Fitting a minibinder to an NlpC/P60 protein

A loop tyrosine, with a broad ring to lean on and a hydroxyl for hydrogen bonds, marks this site on an NlpC/P60 domain-containing protein from Streptosporangiaceae. The site also holds a tryptophan, histidines and several arginines.

Target sequence: MPRTEAAPKAESIGRREPEAGNPGEIAVAAAKSWLGTPYTWGGGNGKGPSRGVGRGAGRIGFDCSGLMMAAWAKAGVNLAHYTGTQIRQGRPVAIKDLRPGDLMFFGGTRAHPAHVGMYIGAGTMIHAPKTGDVVRKVNVLNSKHYMSIFRGATRPSSTN

The starting 63-residue minibinder: QEYYTKEEEFLSVMKFIADQVLAAKKGITSYKDIEFMIENLPGFSEEEKKILRDFVKLAKKLQ

Here is the predicted structure of the unmutated complex.
Amino acid sequence: MPRTEAAPKAESIGRREPEAGNPGEIAVAAAKSWLGTPYTWGGGNGKGPSRGVGRGAGRIGFDCSGLMMAAWAKAGVNLAHYTGTQIRQGRPVAIKDLRPGDLMFFGGTRAHPAHVGMYIGAGTMIHAPKTGDVVRKVNVLNSKHYMSIFRGATRPSSTN
Amino acid sequence: QEYYTKEEEFLSVMKFIADQVLAAKKGITSYKDIEFMIENLPGFSEEEKKILRDFVKLAKKLQ
């Protein structure tokens, strides 16, 4: 006999209010609003682009993990400003299950990835790539470079 | 360099590390990750890294 799991009766709610939005979609919208922002080492905070550190102290912008932190802060998720922490701040996601907002990690080691970007759908990610560059899109799933050094993907979530 | 001196560079990194300590107190990151970041700072001497490590040790105790 099939289990009579009383799945929530969302159907009977009728014409519901507009959804508040998927957290990943909120993060993607935030990241897209920052396309063209300069890369700067240590740049980014919970509000948006910020003054970098070290050689980046004279510029306002993002580094790779700072962009992820700022974007997900708009969705209410507090990410650390470090790839090695960010890879653990949610659940692992297989490439076939990627959704917009998921973080993709590259290079270094799995424990300490060198780079992170945000998947935005259609095989594409947004990232802050390096000094001298800007926040931009890349067709990541068709990139031999990125896929050869892929370390995993994470779907951010808050911890209680 | 016109945008920062060695002193300004060090102080900006110390500010960044302080922000990470605040994040660690909130459970967003860990002190182990902060220590790893300090050890891998490019262009910093062991003396500079020791100062940053000592700062983290003190800040950790102060709650």

Every structure and binding effect here is computed, not measured. Each mutant makes its swaps in the template, meaning the best binder so far, and is compared with it.

Mutant 1. Binder Tyr3 has no lasting contact, Glu9 rests on target Gly54, and Phe36, in helix 2, meets target Tyr82 and His112. Would one expect Y3F, E9L and F36M to weaken binding? Prediction: yes, weaker binding is expected. Met36 keeps only His112, Leu9 just grazes Gly54, and binder Tyr4 loses its hold on target Gly54 and Arg55. Thinner packing at either patch could be responsible.

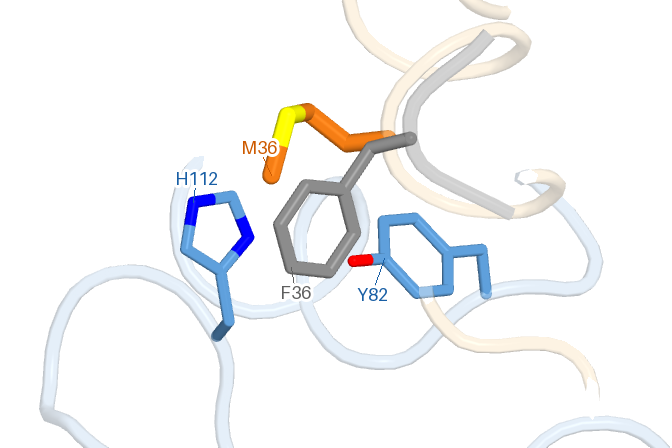
F36M beside target Tyr82 and His112, with the old side chain gray, the new one orange and target residues blue. In every panel, a dashed line is a polar contact in that particular model; the description keeps to bonds found in a majority of the models.

Mutant 2. Binder Met37, in helix 2, lies against target Tyr82, while Asn40 and loop residue Gly43 have no steady partner. What's the verdict on M37Q, N40E and G43D? Prediction: favorable, with stronger binding. Gln37 keeps Tyr82 and adds a hydrogen bond to the backbone of target His81, Asp43 forms a salt bridge with target Arg55, and Glu40 stays free. The new polar links plausibly outweigh the contacts that binder Tyr4 loses. This becomes the template.

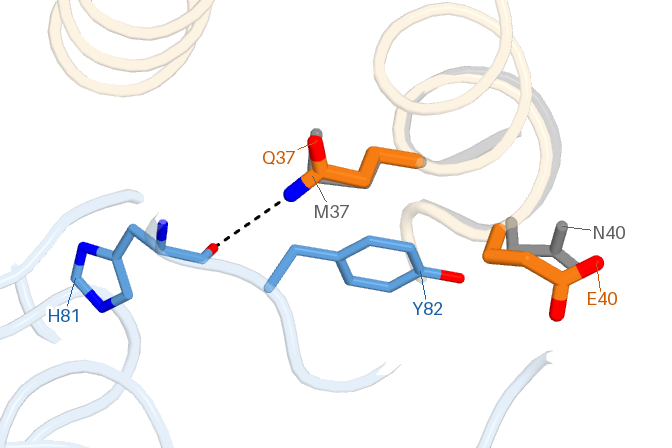
M37Q and N40E with target His81 and Tyr82.

Mutant 3. Binder Glu2 brushes target Arg51, Phe36 touches target His112, and Gln37 bonds to target His81. Do E2V, F36L and Q37E weaken binding? Prediction: yes, greatly. Val2 skims target Gly58 and Leu36 keeps His112, but Glu37 loses the backbone bond. Unlike an amide, a carboxylate cannot donate a hydrogen bond, which may explain the drop despite a new bond from binder Glu40 to target Tyr82.

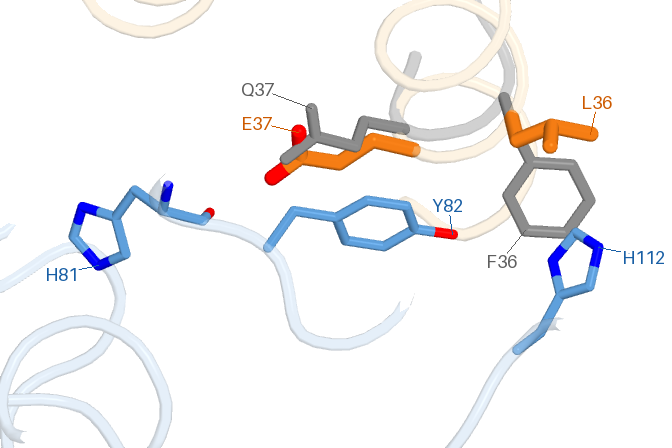
Q37E and F36L with target His81, Tyr82 and His112.

Mutant 4. Binder Phe16, in helix 1, sits against target Val53 and His81, Phe36 meets target His112, and Asp43 pairs with target Arg55. Do F16W, F36Y and D43E make a stronger binder? Prediction: no, a weaker one. Tyr36 adds target Tyr82 and Glu43 keeps the salt bridge, but Trp16 loses His81 and binder Ser12 slips off Val53. Tryptophan may be too bulky here.

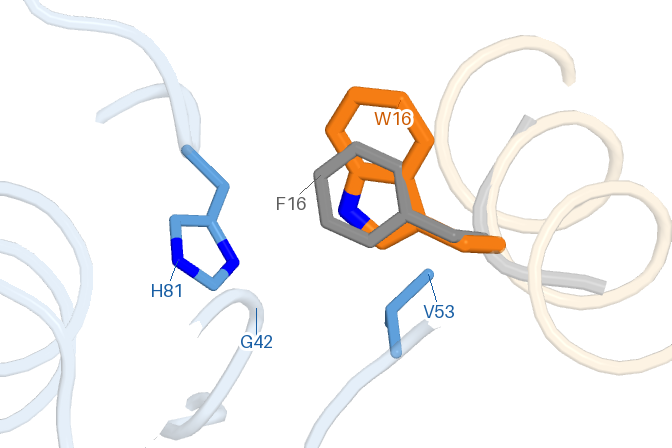
F16W with target Gly42, Val53 and His81.

Mutant 5. Neither Lys15, in the binder's first helix, nor its loop residue Phe44 steadily touches the target. Do K15R and F44L hurt binding? Prediction: no, they help. The new side chains also lack partners, yet binder Gln1 and Glu2 gain hydrogen bonds to target Arg59 and Gly58, and binder Asp43 settles against target Arg55. The effect is presumably indirect. Both swaps join the template.

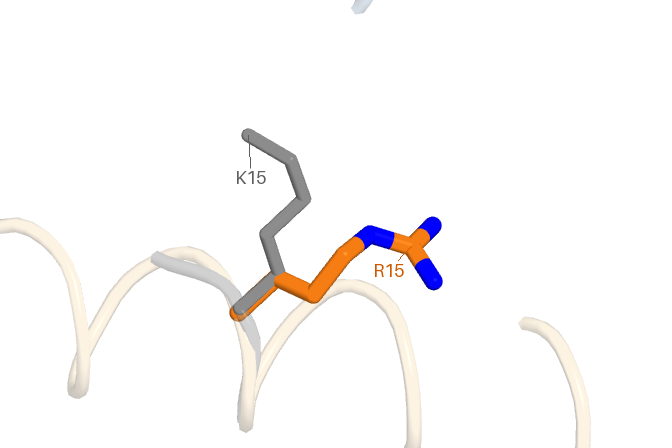
K15R, with no target residue near enough to draw.

Mutant 6. Binder Asp33, in helix 2, touches target Tyr82, hydrogen-bonds to Thr85 and pairs with Arg88, while binder Phe36 meets target His112. Is a colleague right to suspect that D33S and F36L reduce binding? Prediction: yes, binding weakens. Ser33 and Leu36 keep all of these contacts except the salt bridge, so the missing negative charge is the likely cost.

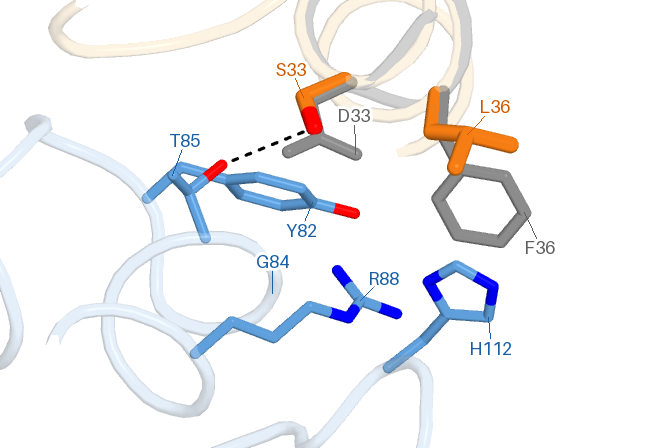
D33S and F36L with target Tyr82, Thr85, Arg88 and His112.

Mutant 7. Binder Gln1 bonds to target Arg59, and Phe16 touches target Trp41, Val53 and His81. Binder Ile28, in a loop, rests on target Asn78 and Ala80, its backbone bonding to Gln89. Should we expect poorer binding from Q1H, F16H and I28L? Prediction: yes, poorer. His1 loses the Arg59 bond, His16 loses Trp41, and Leu28 loses Gln89. Binder Gln20 also replaces Gln37 as the partner of the His81 backbone, so blame is hard to assign.

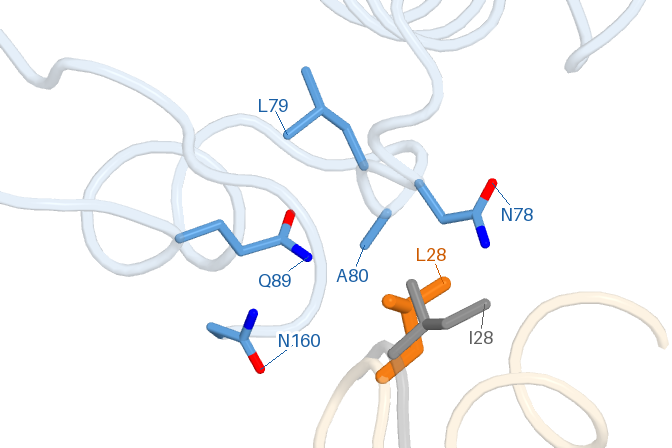
I28L with target Asn78, Leu79, Ala80 and Gln89.

Mutant 8. Binder Gln37 bonds to the backbone of target His81, and Asp43 pairs with target Arg55. What's the verdict on Q37N and D43A? Prediction: unfavorable, with much weaker binding. Both links disappear, though Asn37 still touches target Tyr82. Asparagine is probably one carbon too short to reach, and alanine has no charge to offer.

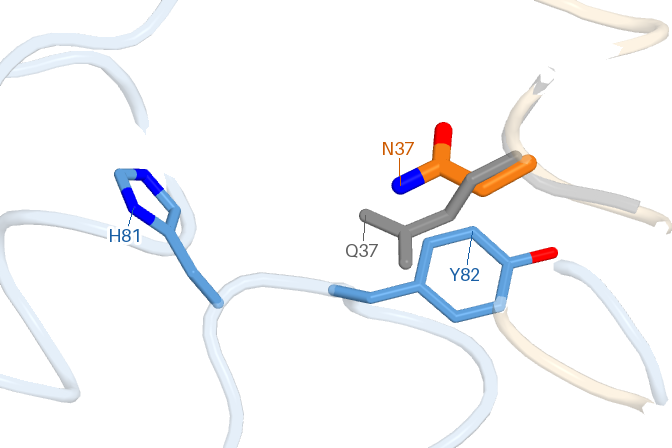
Q37N with target His81 and Tyr82.

Mutant 9. Binder Glu7, in helix 1, has no regular partner, Ile28 lies on target Asn78 and Ala80, and Phe36 meets target His112. Do E7P, I28L and F36H weaken binding? Prediction: no, it looks about the same. Leu28 trades the bond to target Gln89 for contact with target Leu79, and His36 keeps His112. Binder Gln1 and Glu2 lose polar links, suggesting that these are dispensable or compensated.

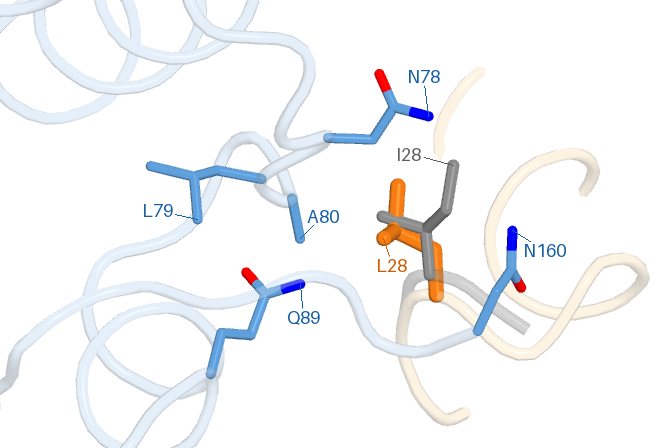
I28L with target Asn78, Leu79, Ala80 and Gln89.

Mutant 10. Binder Ser12, in helix 1, touches target Val53 and bonds to the Gly54 backbone, while binder Ile28 covers target Asn78 and Ala80. Do S12D and I28E make a stronger binder? Prediction: no, a far weaker one. Asp12 gains a salt bridge with target Arg51 but loses Gly54, and Glu28 bonds to Asn78 but leaves Ala80. The binder's N-terminus also loses polar links. Stripping water from the added charges may cost more than their new bonds repay.

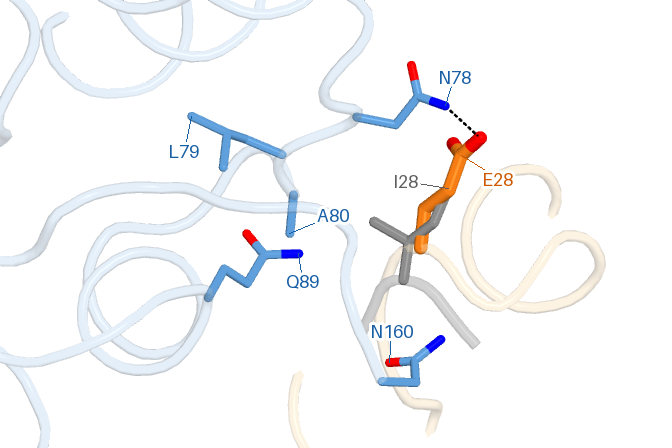
I28E with target Asn78, Leu79, Ala80 and Gln89.

Mutant 11. In the binder's second helix, Lys32 and Glu35 make no lasting contact, and Phe36 meets target His112. Do K32E, E35L and F36H hurt binding? Prediction: no, they help. His36 touches target Tyr82 as well as His112, while Glu32 and Leu35 stay free. The smaller ring may fit well, but F36H was also in the neutral mutant 9, so its companions could matter. All three enter the template.

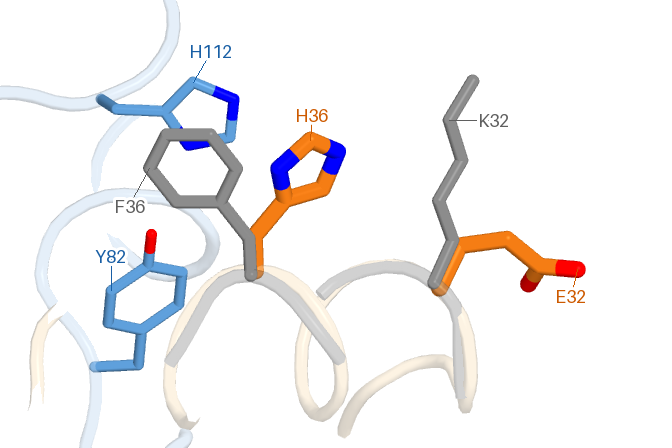
F36H and K32E with target Tyr82 and His112.

Mutant 12. Binder Ile28 rests on target Asn78 and Ala80, and the binder's loop pair Leu41 and Pro42 leans on target Trp41. Would a colleague be right to expect poorer binding from I28V, L41A and P42F? Prediction: yes, far poorer. All three keep their partners, although binder Glu2, Ser12 and His36 each lose a contact. Valine and alanine may fill space less well, or Phe42 may reshape the loop; the contacts don't settle it.

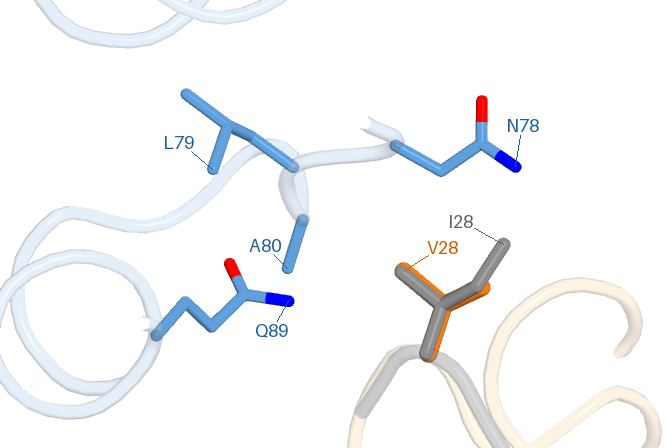
I28V with target Asn78, Leu79, Ala80 and Gln89.

Mutant 13. Binder Thr29, in a loop, hydrogen-bonds to target Thr85, while the binder's helical Lys6 and Lys57 lack steady partners. Would one anticipate weaker binding from K6T, T29M and K57R? Prediction: yes, weaker. Thr6 and Arg57 remain free. Met29 spreads over target Ala80, Tyr82 and Thr85 without the hydrogen bond, and binder His36 loses Tyr82. Extra bulk seems a poor trade for a well-placed hydroxyl.

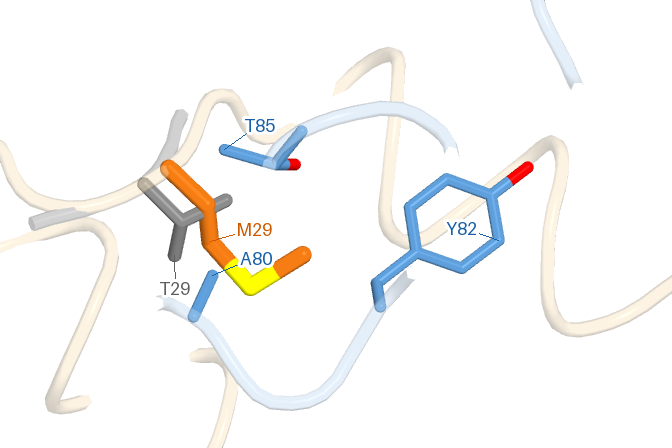
T29M with target Ala80, Tyr82 and Thr85.

Mutant 14. Binder Phe16 touches target Val53 and His81, Gln37 bonds to that histidine's backbone, and Leu41 meets target Trp41. What's the verdict on F16Y, Q37N and L41F? Prediction: much weaker binding. Phe41 keeps Trp41, and Tyr16 gains a bond to the His81 backbone while Asn37 lacks one. As in mutant 8, shortening Gln37 is a likely cause.

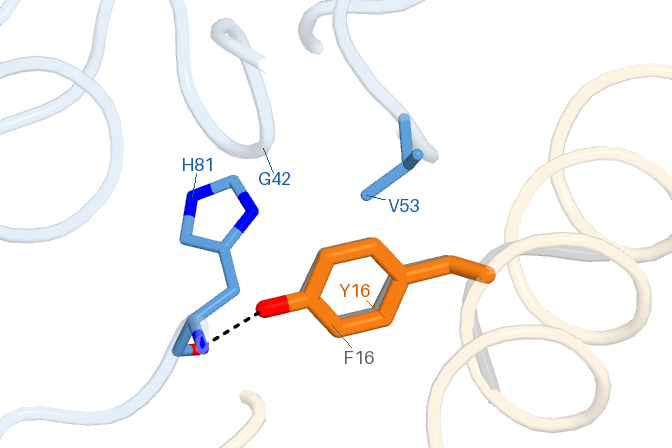
F16Y with target Gly42, Val53 and His81.

Mutant 15. Binder Gln1 now only grazes target Gly58 and Arg59, while Leu41 and Pro42 lean on target Trp41. Do Q1V, L41F and P42A weaken binding? Prediction: no, it looks essentially unchanged. Val1 stays marginal, Phe41 holds Trp41 while Ala42 lets go, and binder Phe16 picks up target Gly42. Phe41 seems tolerated, pointing to the other swaps in mutant 14.

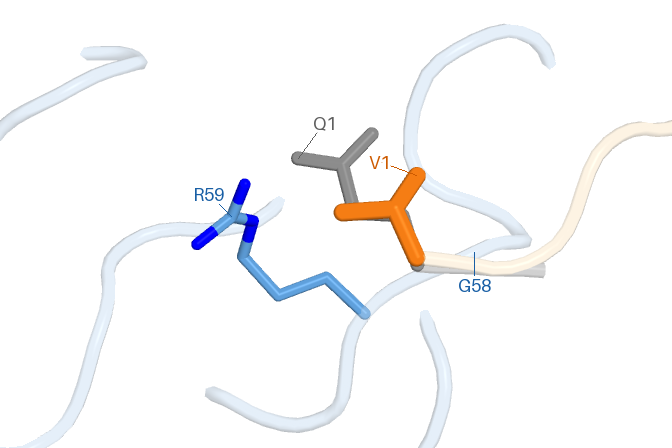
Q1V with target Gly58 and Arg59.

Mutant 16. Binder Glu2 pairs with target Arg51, Glu9 rests on target Gly54, and the binder's loop residue Gly27 has no steady contact. Do E2G, E9Q and G27F make a stronger binder? Prediction: no, a far weaker one. The binder cannot be placed reliably, so contacts offer no explanation. Lost negative charge or a loop strained without glycine are only guesses.

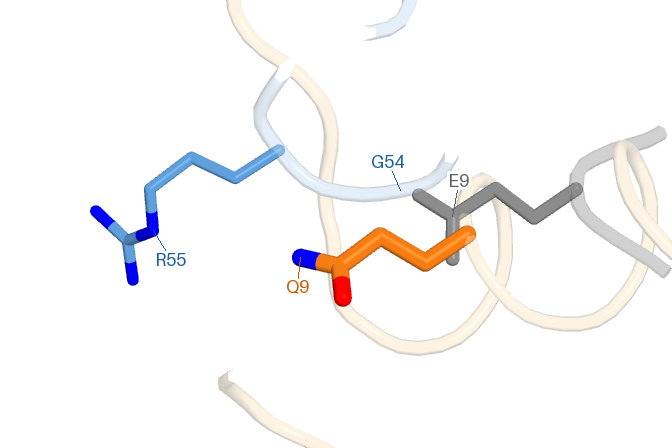
E9Q with target Gly54 and Arg55.

The best design is mutant 11, carrying K15R, K32E, E35L, F36H, M37Q, N40E, G43D and F44L. It is predicted to bind far better than the start, with a confidently modelled interface.

Its sequence: QEYYTKEEEFLSVMRFIADQVLAAKKGITSYEDILHQIEELPDLSEEEKKILRDFVKLAKKLQ

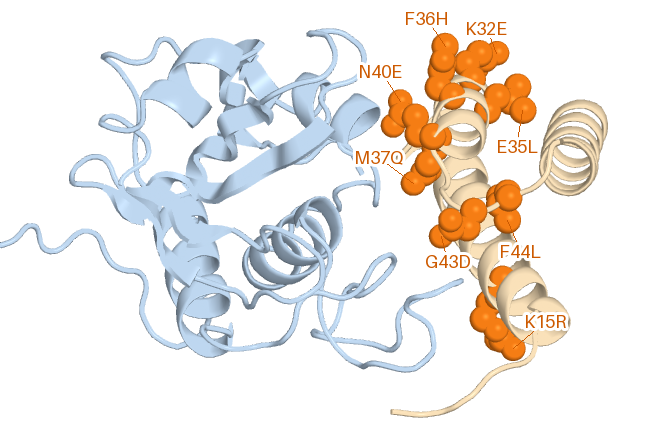
The final complex, with the target pale blue, the binder pale orange and the changed side chains as orange spheres.

The predictions favor a binder whose second helix surrounds target Tyr82 with Asp33, His36, Gln37 and Glu40. Glutamine at 37 reaches the target's His81 backbone, and every mutant that replaces it fares much worse. Acidic side chains at binder positions 33 and 43 suit target Arg88 and Arg55, and small hydroxyl residues at 12 and 29 suit target Gly54 and Thr85. For packing, the models favor phenylalanine at 16 against target Val53 and His81, isoleucine or perhaps leucine at 28 over target Ala80, and a large hydrophobic residue at 41 on target Trp41.

Because the swaps come in groups, each preference is an inference. Together they argue against shortening or charging binder position 37, neutralizing 33 or 43, adding charge at 12 and 28, and enlarging 16 or 29.